User: The target is a DUF507 domain-containing protein from Candidatus Paceibacterota.

Target sequence: MNTNSDYQQVLDTFKEHLLASGVPEQETGFILGRILRKIVEEVAEHIKNTVGEDVINTQQAEIARLFQEKAGQTIDSYRMQVVEKLLAEYEAA

Starting antibody Fv: VH: EVQLQESGTELVKPGASVKISCKASGYNSFLNDMHWVKQRPEQGLEWIGYILPDYGEIKYNEKFKVKATLTADQSSSTAYMQLNSLTSEDSAVYFCKRVNILLKYKEYWGQGTTLTVSS VL: DIELTQSPSSLSASLGGKVTITCKASQDISDSLGWYQHKPGKGPRLLIHYASSLQPGIPSRFRGSGSGRDYSFSISNLEGGDIATYYCLQHYSSYTFGGGTKLEIK

Modelled complex:
Amino acid sequence: MNTNSDYQQVLDTFKEHLLASGVPEQETGFILGRILRKIVEEVAEHIKNTVGEDVINTQQAEIARLFQEKAGQTIDSYRMQVVEKLLAEYEAA
Amino acid sequence: EVQLQESGTELVKPGASVKISCKASGYNSFLNDMHWVKQRPEQGLEWIGYILPDYGEIKYNEKFKVKATLTADQSSSTAYMQLNSLTSEDSAVYFCKRVNILLKYKEYWGQGTTLTVSS
Amino acid sequence: DIELTQSPSSLSASLGGKVTITCKASQDISDSLGWYQHKPGKGPRLLIHYASSLQPGIPSRFRGSGSGRDYSFSISNLEGGDIATYYCLQHYSSYTFGGGTKLEIK
Repeated sequence: MNTNSDYQQVLDTFKEHLLASGVPEQETGFILGRILRKIVEEVAEHIKNTVGEDVINTQQAEIARLFQEKAGQTIDSYRMQVVEKLLAEYEAA
Repeated sequence: EVQLQESGTELVKPGASVKISCKASGYNSFLNDMHWVKQRPEQGLEWIGYILPDYGEIKYNEKFKVKATLTADQSSSTAYMQLNSLTSEDSAVYFCKRVNILLKYKEYWGQGTTLTVSS
Repeated sequence: DIELTQSPSSLSASLGGKVTITCKASQDISDSLGWYQHKPGKGPRLLIHYASSLQPGIPSRFRGSGSGRDYSFSISNLEGGDIATYYCLQHYSSYTFGGGTKLEIK
């Protein structure tokens, strides 16, 4: 089971912000869905750039360990940085 | 090479529930969307939903939101789909699909699970 | 919520010929459209991703094009192995299959 309580709480808080700003609930789902996909893609791209495509293709079990060694942080920590960045960028737009 | 193994063919009675599994071999579950697709001969393909366990994200086609429940067990690299309150309209082949986001969205498909609902 | 209208629903063509299938989205989907081949007894196979990007191992006689709401898929130099049902799939918001196009070769 993959539990991401801090991550989910940030997204839930942002959804509440959108609702309070007058965004219809149906549109909040669309907005969050697109932001989530950007988060997933940015994290994936950084992982690939950090550990290299050879590791991605041949050593998938080692990705998290090698990322932490080379980037000096866990994938979960980096994901939270991306979440905060992209939510801030959305609000500034 | 990643292979997906779905649970076997099911023959069930109307009103029952069934849980179909999809196990990935030789992989971790990192950044993989696990999708489910329904195929009926005259109805074509219908997307049911996906689960991304790493992010705790589950999305459903609205048509299937009540019918289907998606779960995953990352330690066993297995995705599950439970179908409830079965009727003859649920008789179909159900495919699982794994999408590896790190490998440019490379797709892996299961062999399909045939579900027959008859009284 | 995004609908795809795929045309035609069926078609028949000769070996060595060319066919074209269209897919129209109910809104702009920014090239987020895939094309699949589905043969009985097998899982679907992705041929083209992001409207025009050919998947590894797929022959270049398969082509995709289009933008916005309007997308096309073609198969040139038709072979017997191309007998299948073809689907578009949008992946811009959620996922939606088109109605499919059954290809027969006479």

Reply: All structures and changes in binding described here are computed, not measured.

User: Numbering each chain sequentially, with H: for heavy, L: for light and no prefix for the target, is binding enhanced by mutating H:aspartate 54 to leucine?

Reply: No, it is predicted to be greatly diminished. In CDR-H2, the backbone of H:Asp54 hydrogen-bonds to Asn4 and Arg79, whereas the mutant cannot be placed reliably on the target. Leucine keeps those backbone atoms, so aspartate may matter through loop shape or its charge near Arg79.

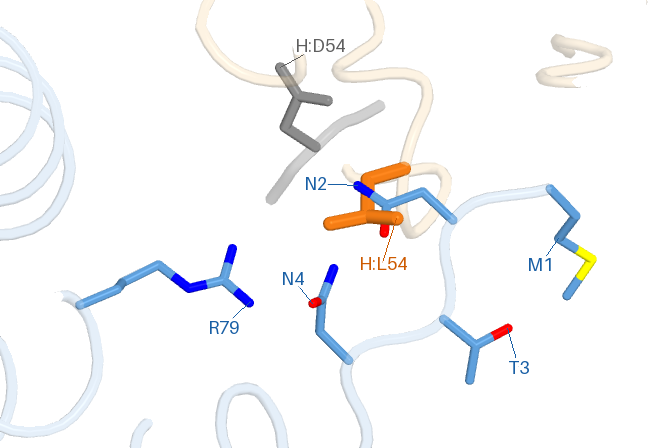
H:aspartate 54 to leucine, overlaid on the parent's pose near Asn4 and Arg79, with the old side chain gray, the new one orange and target residues blue. In every panel, a dashed line is a polar contact in that particular model; the text follows the consensus of the predictions, so the two can differ.

User: How would binding shift if the binder took on L:tyrosine 50 to asparagine?

Reply: It would likely weaken. L:Tyr50 in CDR-L2 only grazes Glu41, and asparagine makes no lasting contact. H:Lys104 gains a salt bridge to Glu41, but H:Tyr105 loses its hold there and H:Asp54 loses Arg79. The ring may help organize its neighbors.

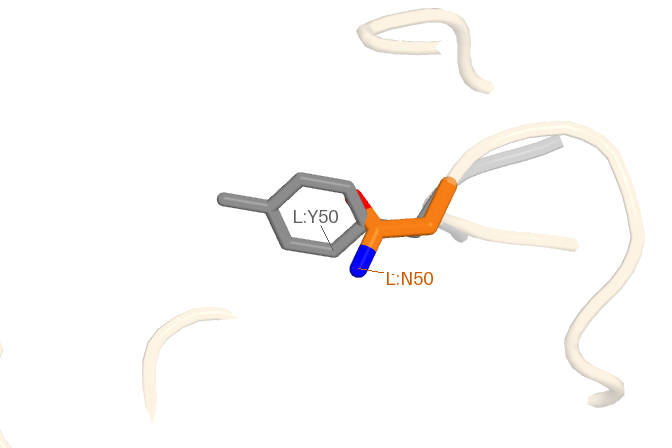
L:tyrosine 50 to asparagine, with the parent overlaid on the new pose and no target residue close enough to draw.

User: Is binding preserved, improved or reduced following H:asparagine 100 to arginine?

Reply: Sharply reduced, by prediction. H:Asn100 in CDR-H3 just brushes Gln60, yet arginine leaves the complex without a dependable arrangement. That faint contact does not explain the loss; perhaps the loop cannot house a long, charged side chain.

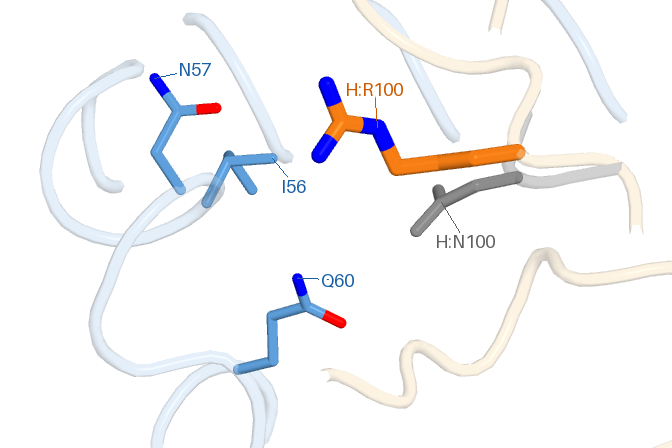
H:asparagine 100 to arginine, overlaid on the parent's pose near Ile56, Asn57 and Gln60.

User: Is binding impaired by H:leucine 103 to arginine?

Reply: Yes, severely impaired in the prediction. H:Leu103 in CDR-H3 rests against Ile56 and Asn57, while no convincing binding mode emerges for the mutant. A bulky cation is probably a poor replacement for leucine against the nonpolar Ile56.

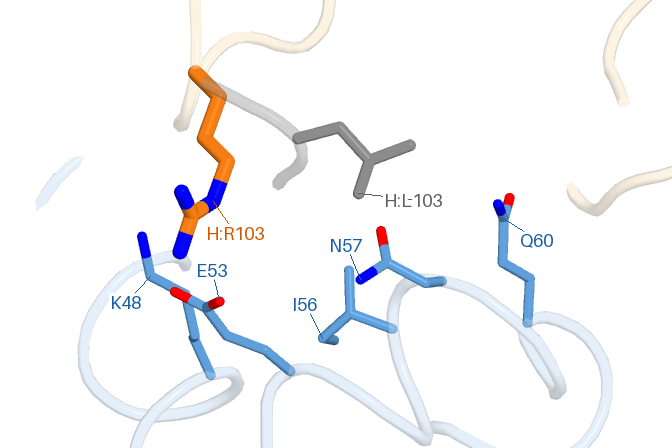
H:leucine 103 to arginine, overlaid on the parent's pose near Lys48, Glu53, Ile56 and Asn57.

User: Is binding enhanced by H:tyrosine 55 to tryptophan?

Reply: Yes, it is predicted to be greatly enhanced, and this mutant becomes the parent. H:Tyr55 in CDR-H2 lies against Tyr7, Leu36, Val40 and Arg79. Tryptophan trades Leu36 for Val43 and gives up a backbone hydrogen bond to Gln8, while H:Asp54 loses Arg79 and H:Tyr105 its packing with Glu41. The larger ring probably fills this mostly hydrophobic site well enough to outweigh those losses.

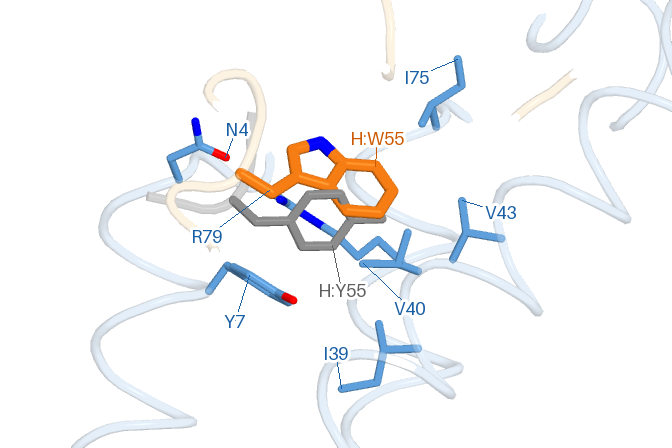
H:tyrosine 55 to tryptophan, among Tyr7, Val40, Val43 and Arg79.

User: How would binding shift with H:leucine 103 to aspartate?

Reply: It would likely weaken. Aspartate hydrogen-bonds to Asn57 but abandons Ile56. The antibody shifts, breaking the contacts of H:Leu102 with Ile47, H:Tyr50 with Arg37 and H:Asp54 with Asn4. The polar bond apparently cannot replace leucine's hydrophobic fit.

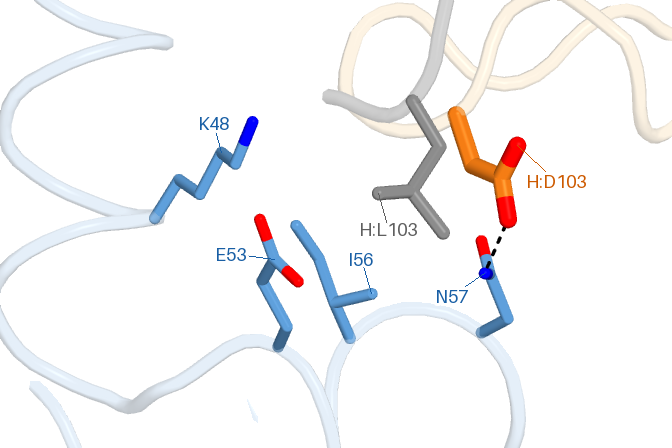
H:leucine 103 to aspartate, near Ile56 and Asn57.

User: Is binding preserved, improved or reduced following H:tryptophan 55 to phenylalanine?

Reply: Reduced, according to the model. Phenylalanine still meets Tyr7, Val40, Val43 and Arg79, so the partners alone do not explain it. Since tyrosine also trails tryptophan, the site probably rewards the broader surface of a double ring.

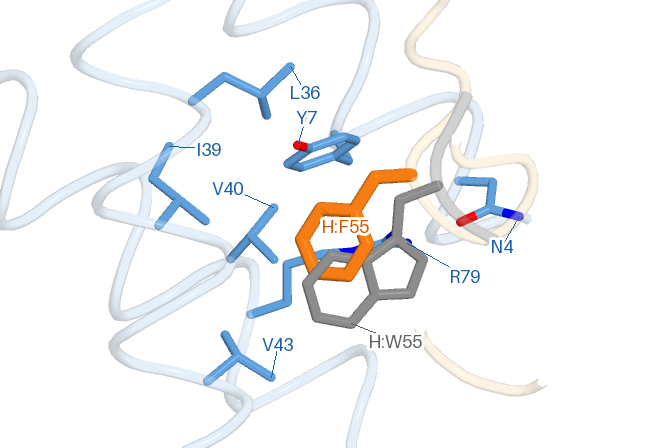
H:tryptophan 55 to phenylalanine, among Tyr7, Val40, Val43 and Arg79.

User: Is binding impaired by H:isoleucine 101 to phenylalanine?

Reply: Yes, it is predicted to be badly impaired. Either side chain at this CDR-H3 position touches Val40, but with phenylalanine the antibody moves. H:Trp55 picks up Leu36, while H:Glu57 loses its salt bridge to Arg37 and H:Asp54 its bond to Asn4. The ring may be too bulky to sit against this helix.

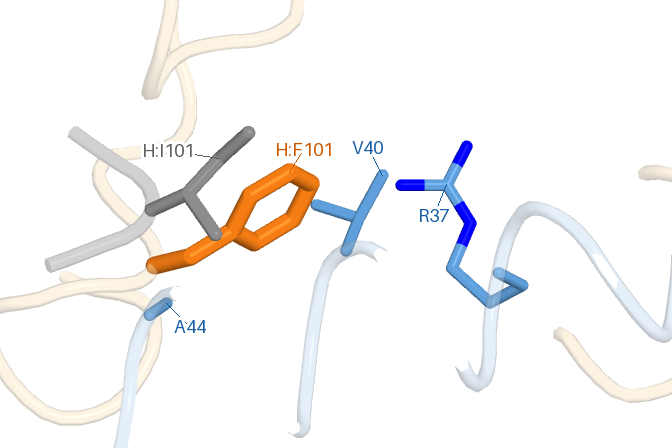
H:isoleucine 101 to phenylalanine, near Arg37, Val40 and Ala44.

User: Is binding enhanced by H:glutamate 57 to aspartate?

Reply: No, the prediction has it diminished. H:Glu57 in CDR-H2 forms a salt bridge with Arg37, whereas aspartate only leans against Leu36, and H:Asp54 loses Asn4. The shorter acid seems to miss the arginine without finding another polar partner.

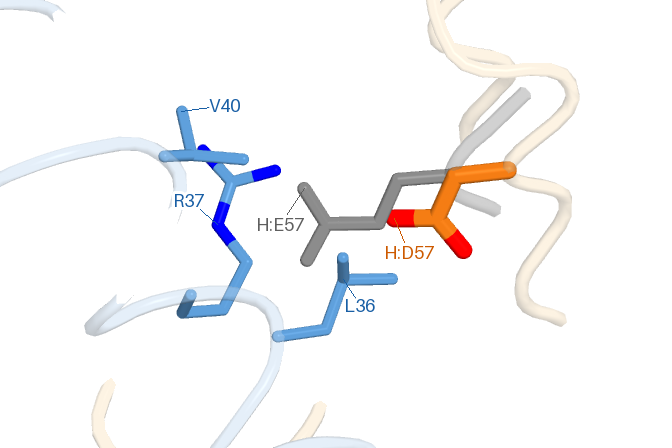
H:glutamate 57 to aspartate, near Leu36, Arg37 and Val40.

User: How would binding shift with H:asparagine 28 to tyrosine?

Reply: It would likely weaken a great deal. H:Asn28 in CDR-H1 skims Gln60 in this parent, and tyrosine finds no stable partner. H:Tyr50 and H:Glu57 both lose Arg37, H:Asp54 swaps Asn4 for Arg79, and H:Trp55 gains Leu36. These changes in another loop suggest an indirect effect on how the antibody sits.

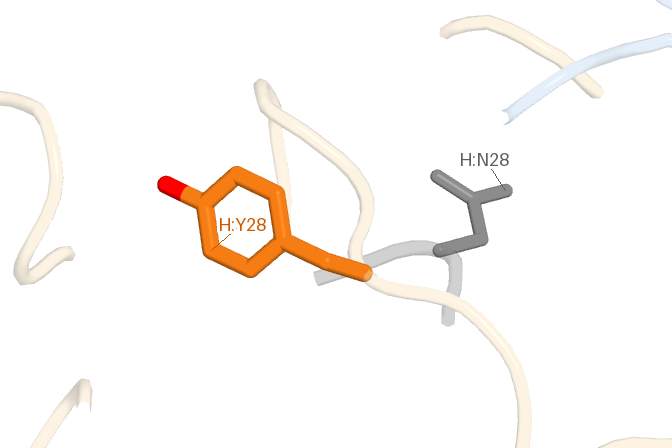
H:asparagine 28 to tyrosine, with the parent overlaid on the new pose and no target residue within drawing range.

User: Is binding preserved, improved or reduced following H:phenylalanine 30 to tyrosine?

Reply: Improved, by prediction, so this mutation joins H:Trp55 in the parent. The CDR-H1 ring stays against Ile47 and Ile75, and its backbone now hydrogen-bonds to Gln60. H:Ser29 also meets Gln60, and H:Glu57 gains packing and a hydrogen bond with Tyr7. The added hydroxyl has no evident partner, so the benefit may come from subtly reseating the loops.

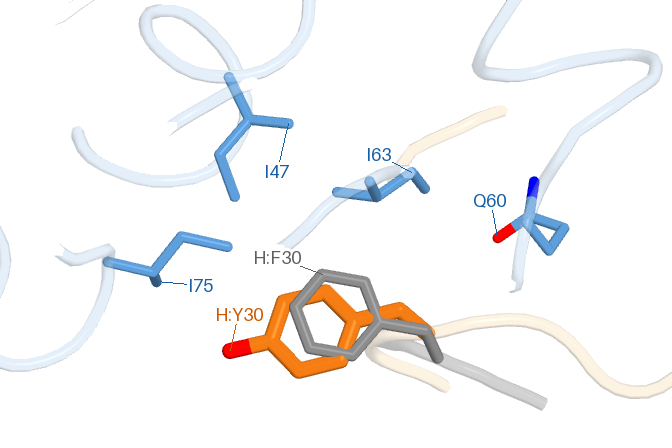
H:phenylalanine 30 to tyrosine, near Ile47, Gln60, Ile63 and Ile75.

User: On this parent, is binding impaired by H:glutamate 57 to aspartate?

Reply: Not at all; it is predicted to be enhanced, and the mutation is carried forward. Aspartate again forfeits the Arg37 salt bridge, but now keeps glutamate's contacts with Tyr7 and adds a hydrogen bond to Gln8. H:Lys59 gains a bond to the Gly29 backbone, and framework H:Lys65 a salt bridge to Glu25. Only H:Tyr30 distinguishes this from the earlier attempt, so it presumably brings new partners within the shorter acid's reach.

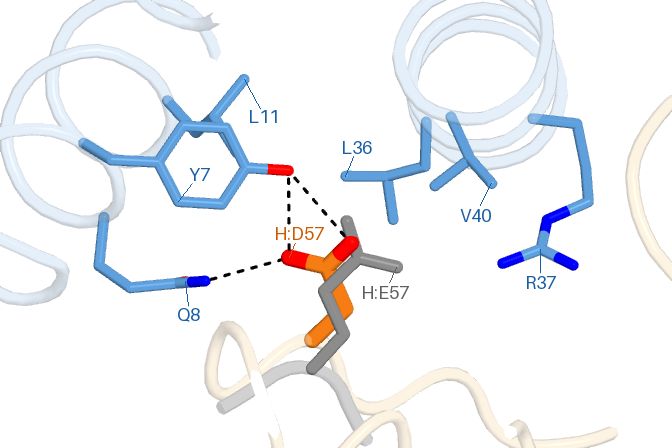
H:glutamate 57 to aspartate, near Tyr7, Gln8 and Arg37.

User: Is binding enhanced by H:leucine 103 to isoleucine?

Reply: No, modelled binding is diminished. Isoleucine touches Ile56 and Asn57 just as leucine does, so the contacts give no explanation. Branching closer to the backbone may fit less well, which suggests that shape matters alongside hydrophobicity.

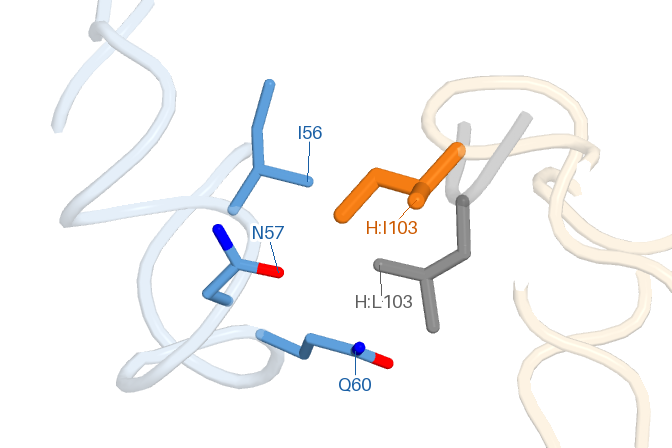
H:leucine 103 to isoleucine, near Ile56, Asn57 and Gln60.

User: How would binding shift with L:tyrosine 92 to arginine?

Reply: It would likely weaken substantially. L:Tyr92 in CDR-L3 lies against Phe30 and Arg34 and hydrogen-bonds to the latter; arginine holds neither. The antibody shifts, and H:Trp55 loses its Tyr7 packing and Gln8 bond, despite new contacts such as H:Leu52 with Val40. The mutation removes an aromatic partner for Phe30 and probably introduces repulsion from Arg34.

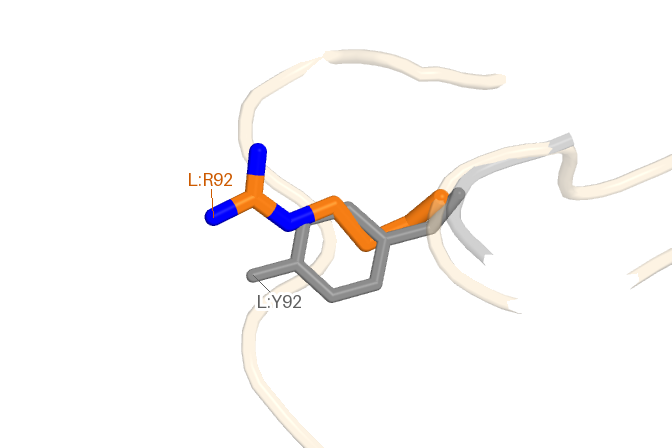
L:tyrosine 92 to arginine, with the parent overlaid on the new pose and no target residue near enough to show.

User: Is binding preserved, improved or reduced following L:tyrosine 50 to glutamate?

Reply: Greatly reduced, in the prediction. In this parent L:Tyr50 hydrogen-bonds to Glu41, while glutamate has no persistent contact. The antibody moves, and H:Tyr30 reaches Asp76, but H:Trp55 and H:Asp57 lose interactions with Tyr7. As with asparagine, the ring's reach is gone, and repulsion from Glu41 may add to the cost.

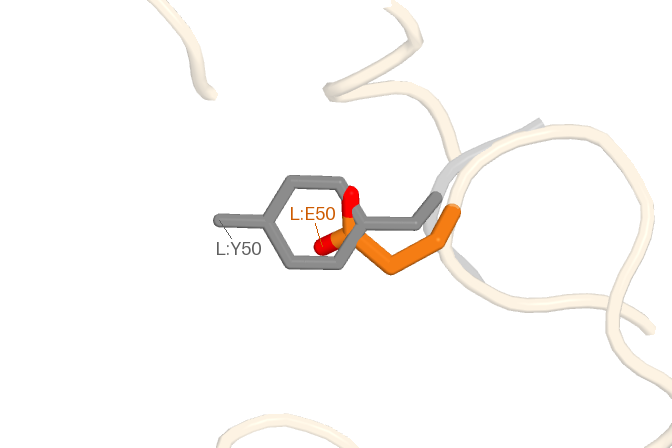
L:tyrosine 50 to glutamate, with the parent overlaid on the new pose and no target residue close enough to draw.

User: Is binding impaired by H:tyrosine 50 to leucine?

Reply: No, it is predicted to be about preserved, and the parent stays unchanged. H:Tyr50 in CDR-H2 now only grazes Leu36 and Arg37, and leucine still brushes Arg37. The salt bridge from H:Lys65 to Glu25 disappears, suggesting that neither it nor this ring is essential.

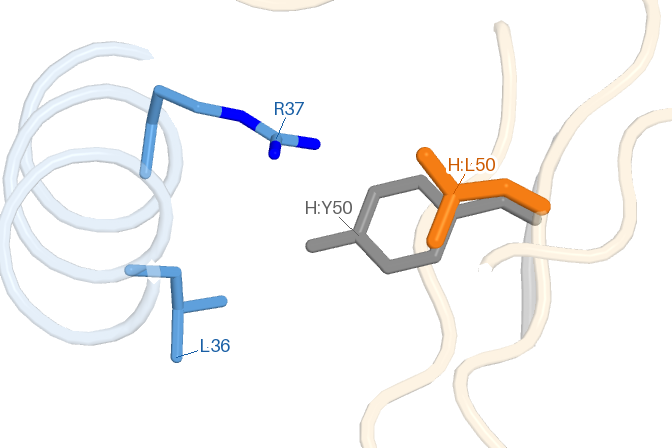
H:tyrosine 50 to leucine, near Leu36 and Arg37.

User: Is binding enhanced by H:leucine 103 to tyrosine?

Reply: No, it is expected to be strongly diminished. Tyrosine leaves Ile56 and Asn57 and merely skims Lys48 and Glu53. As the antibody shifts, H:Asp57 trades Tyr7 for Leu36 and Arg37, and H:Trp55 loses Gln8. The ring seems too large for a spot where arginine, aspartate and isoleucine also fall short of leucine.

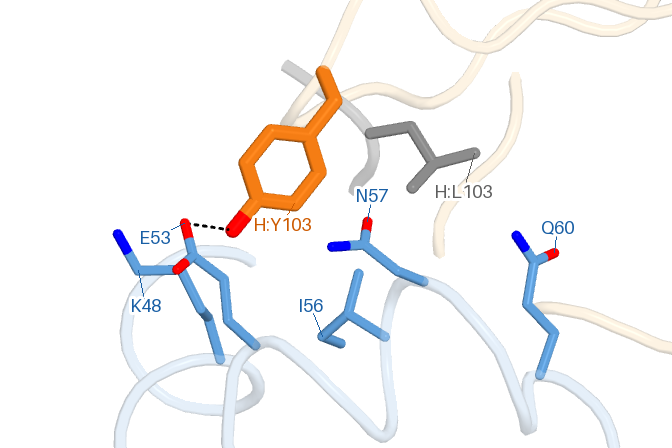
H:leucine 103 to tyrosine, near Lys48, Glu53, Ile56 and Asn57.

User: How would binding shift with H:serine 29 to arginine?

Reply: It would likely weaken sharply. H:Ser29 in CDR-H1 nestles against Gln60, whereas arginine settles on no partner. The antibody is displaced, with H:Asp57 trading Tyr7 for Leu36 and H:Asp54 trading Asn4 for Arg79. There may be room only for a small residue beside Gln60.

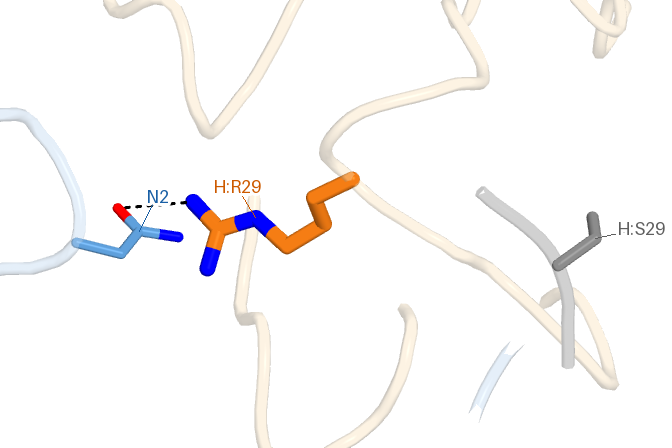
H:serine 29 to arginine, with the parent overlaid on the new pose near Asn2.

User: Which design is best overall, and what does this target want from a binder?

Reply: The best combines H:tyrosine 55 to tryptophan, H:phenylalanine 30 to tyrosine and H:glutamate 57 to aspartate. It is predicted to bind far better than the starting antibody, with a confidently modelled interface.

Final sequence: VH: EVQLQESGTELVKPGASVKISCKASGYNSYLNDMHWVKQRPEQGLEWIGYILPDWGDIKYNEKFKVKATLTADQSSSTAYMQLNSLTSEDSAVYFCKRVNILLKYKEYWGQGTTLTVSS VL: DIELTQSPSSLSASLGGKVTITCKASQDISDSLGWYQHKPGKGPRLLIHYASSLQPGIPSRFRGSGSGRDYSFSISNLEGGDIATYYCLQHYSSYTFGGGTKLEIK

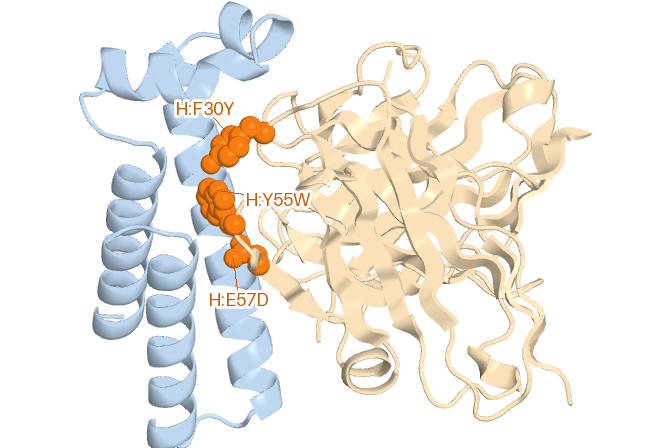
The whole final complex, with the target pale blue, the binder pale orange and side chains that differ from the start as orange spheres.

The predictions favor closely fitted hydrophobic side chains along the target's helices. Tryptophan at H:55 fills the site formed by Tyr7, Ile39, Val40, Val43 and Arg79, and tyrosine at H:30 covers Ile47 and Ile75. Aliphatic H:Leu31, H:Ile101, H:Leu102 and H:Leu103 span Val40, Ala44, Ile47 and Ile56, with leucine preferred over every alternative tried at H:103.

Around that core, they favor small polar residues at H:28, H:29 and H:100 near Gln60, aspartate at H:54 beside Asn4, and aspartate at H:57 facing Tyr7 and Gln8, provided H:Tyr30 is present. H:Asp33 pairs with Arg37, though it is never varied. The light chain does best keeping L:Tyr92 against Phe30 and Arg34, and L:Tyr50 at Glu41, while H:50 tolerates leucine.

They argue against arginine at H:29, H:100, H:103 or L:92, aromatic rings at H:28, H:101 or H:103, leucine at H:54, a smaller ring at H:55, and an acid at L:50 facing Glu41.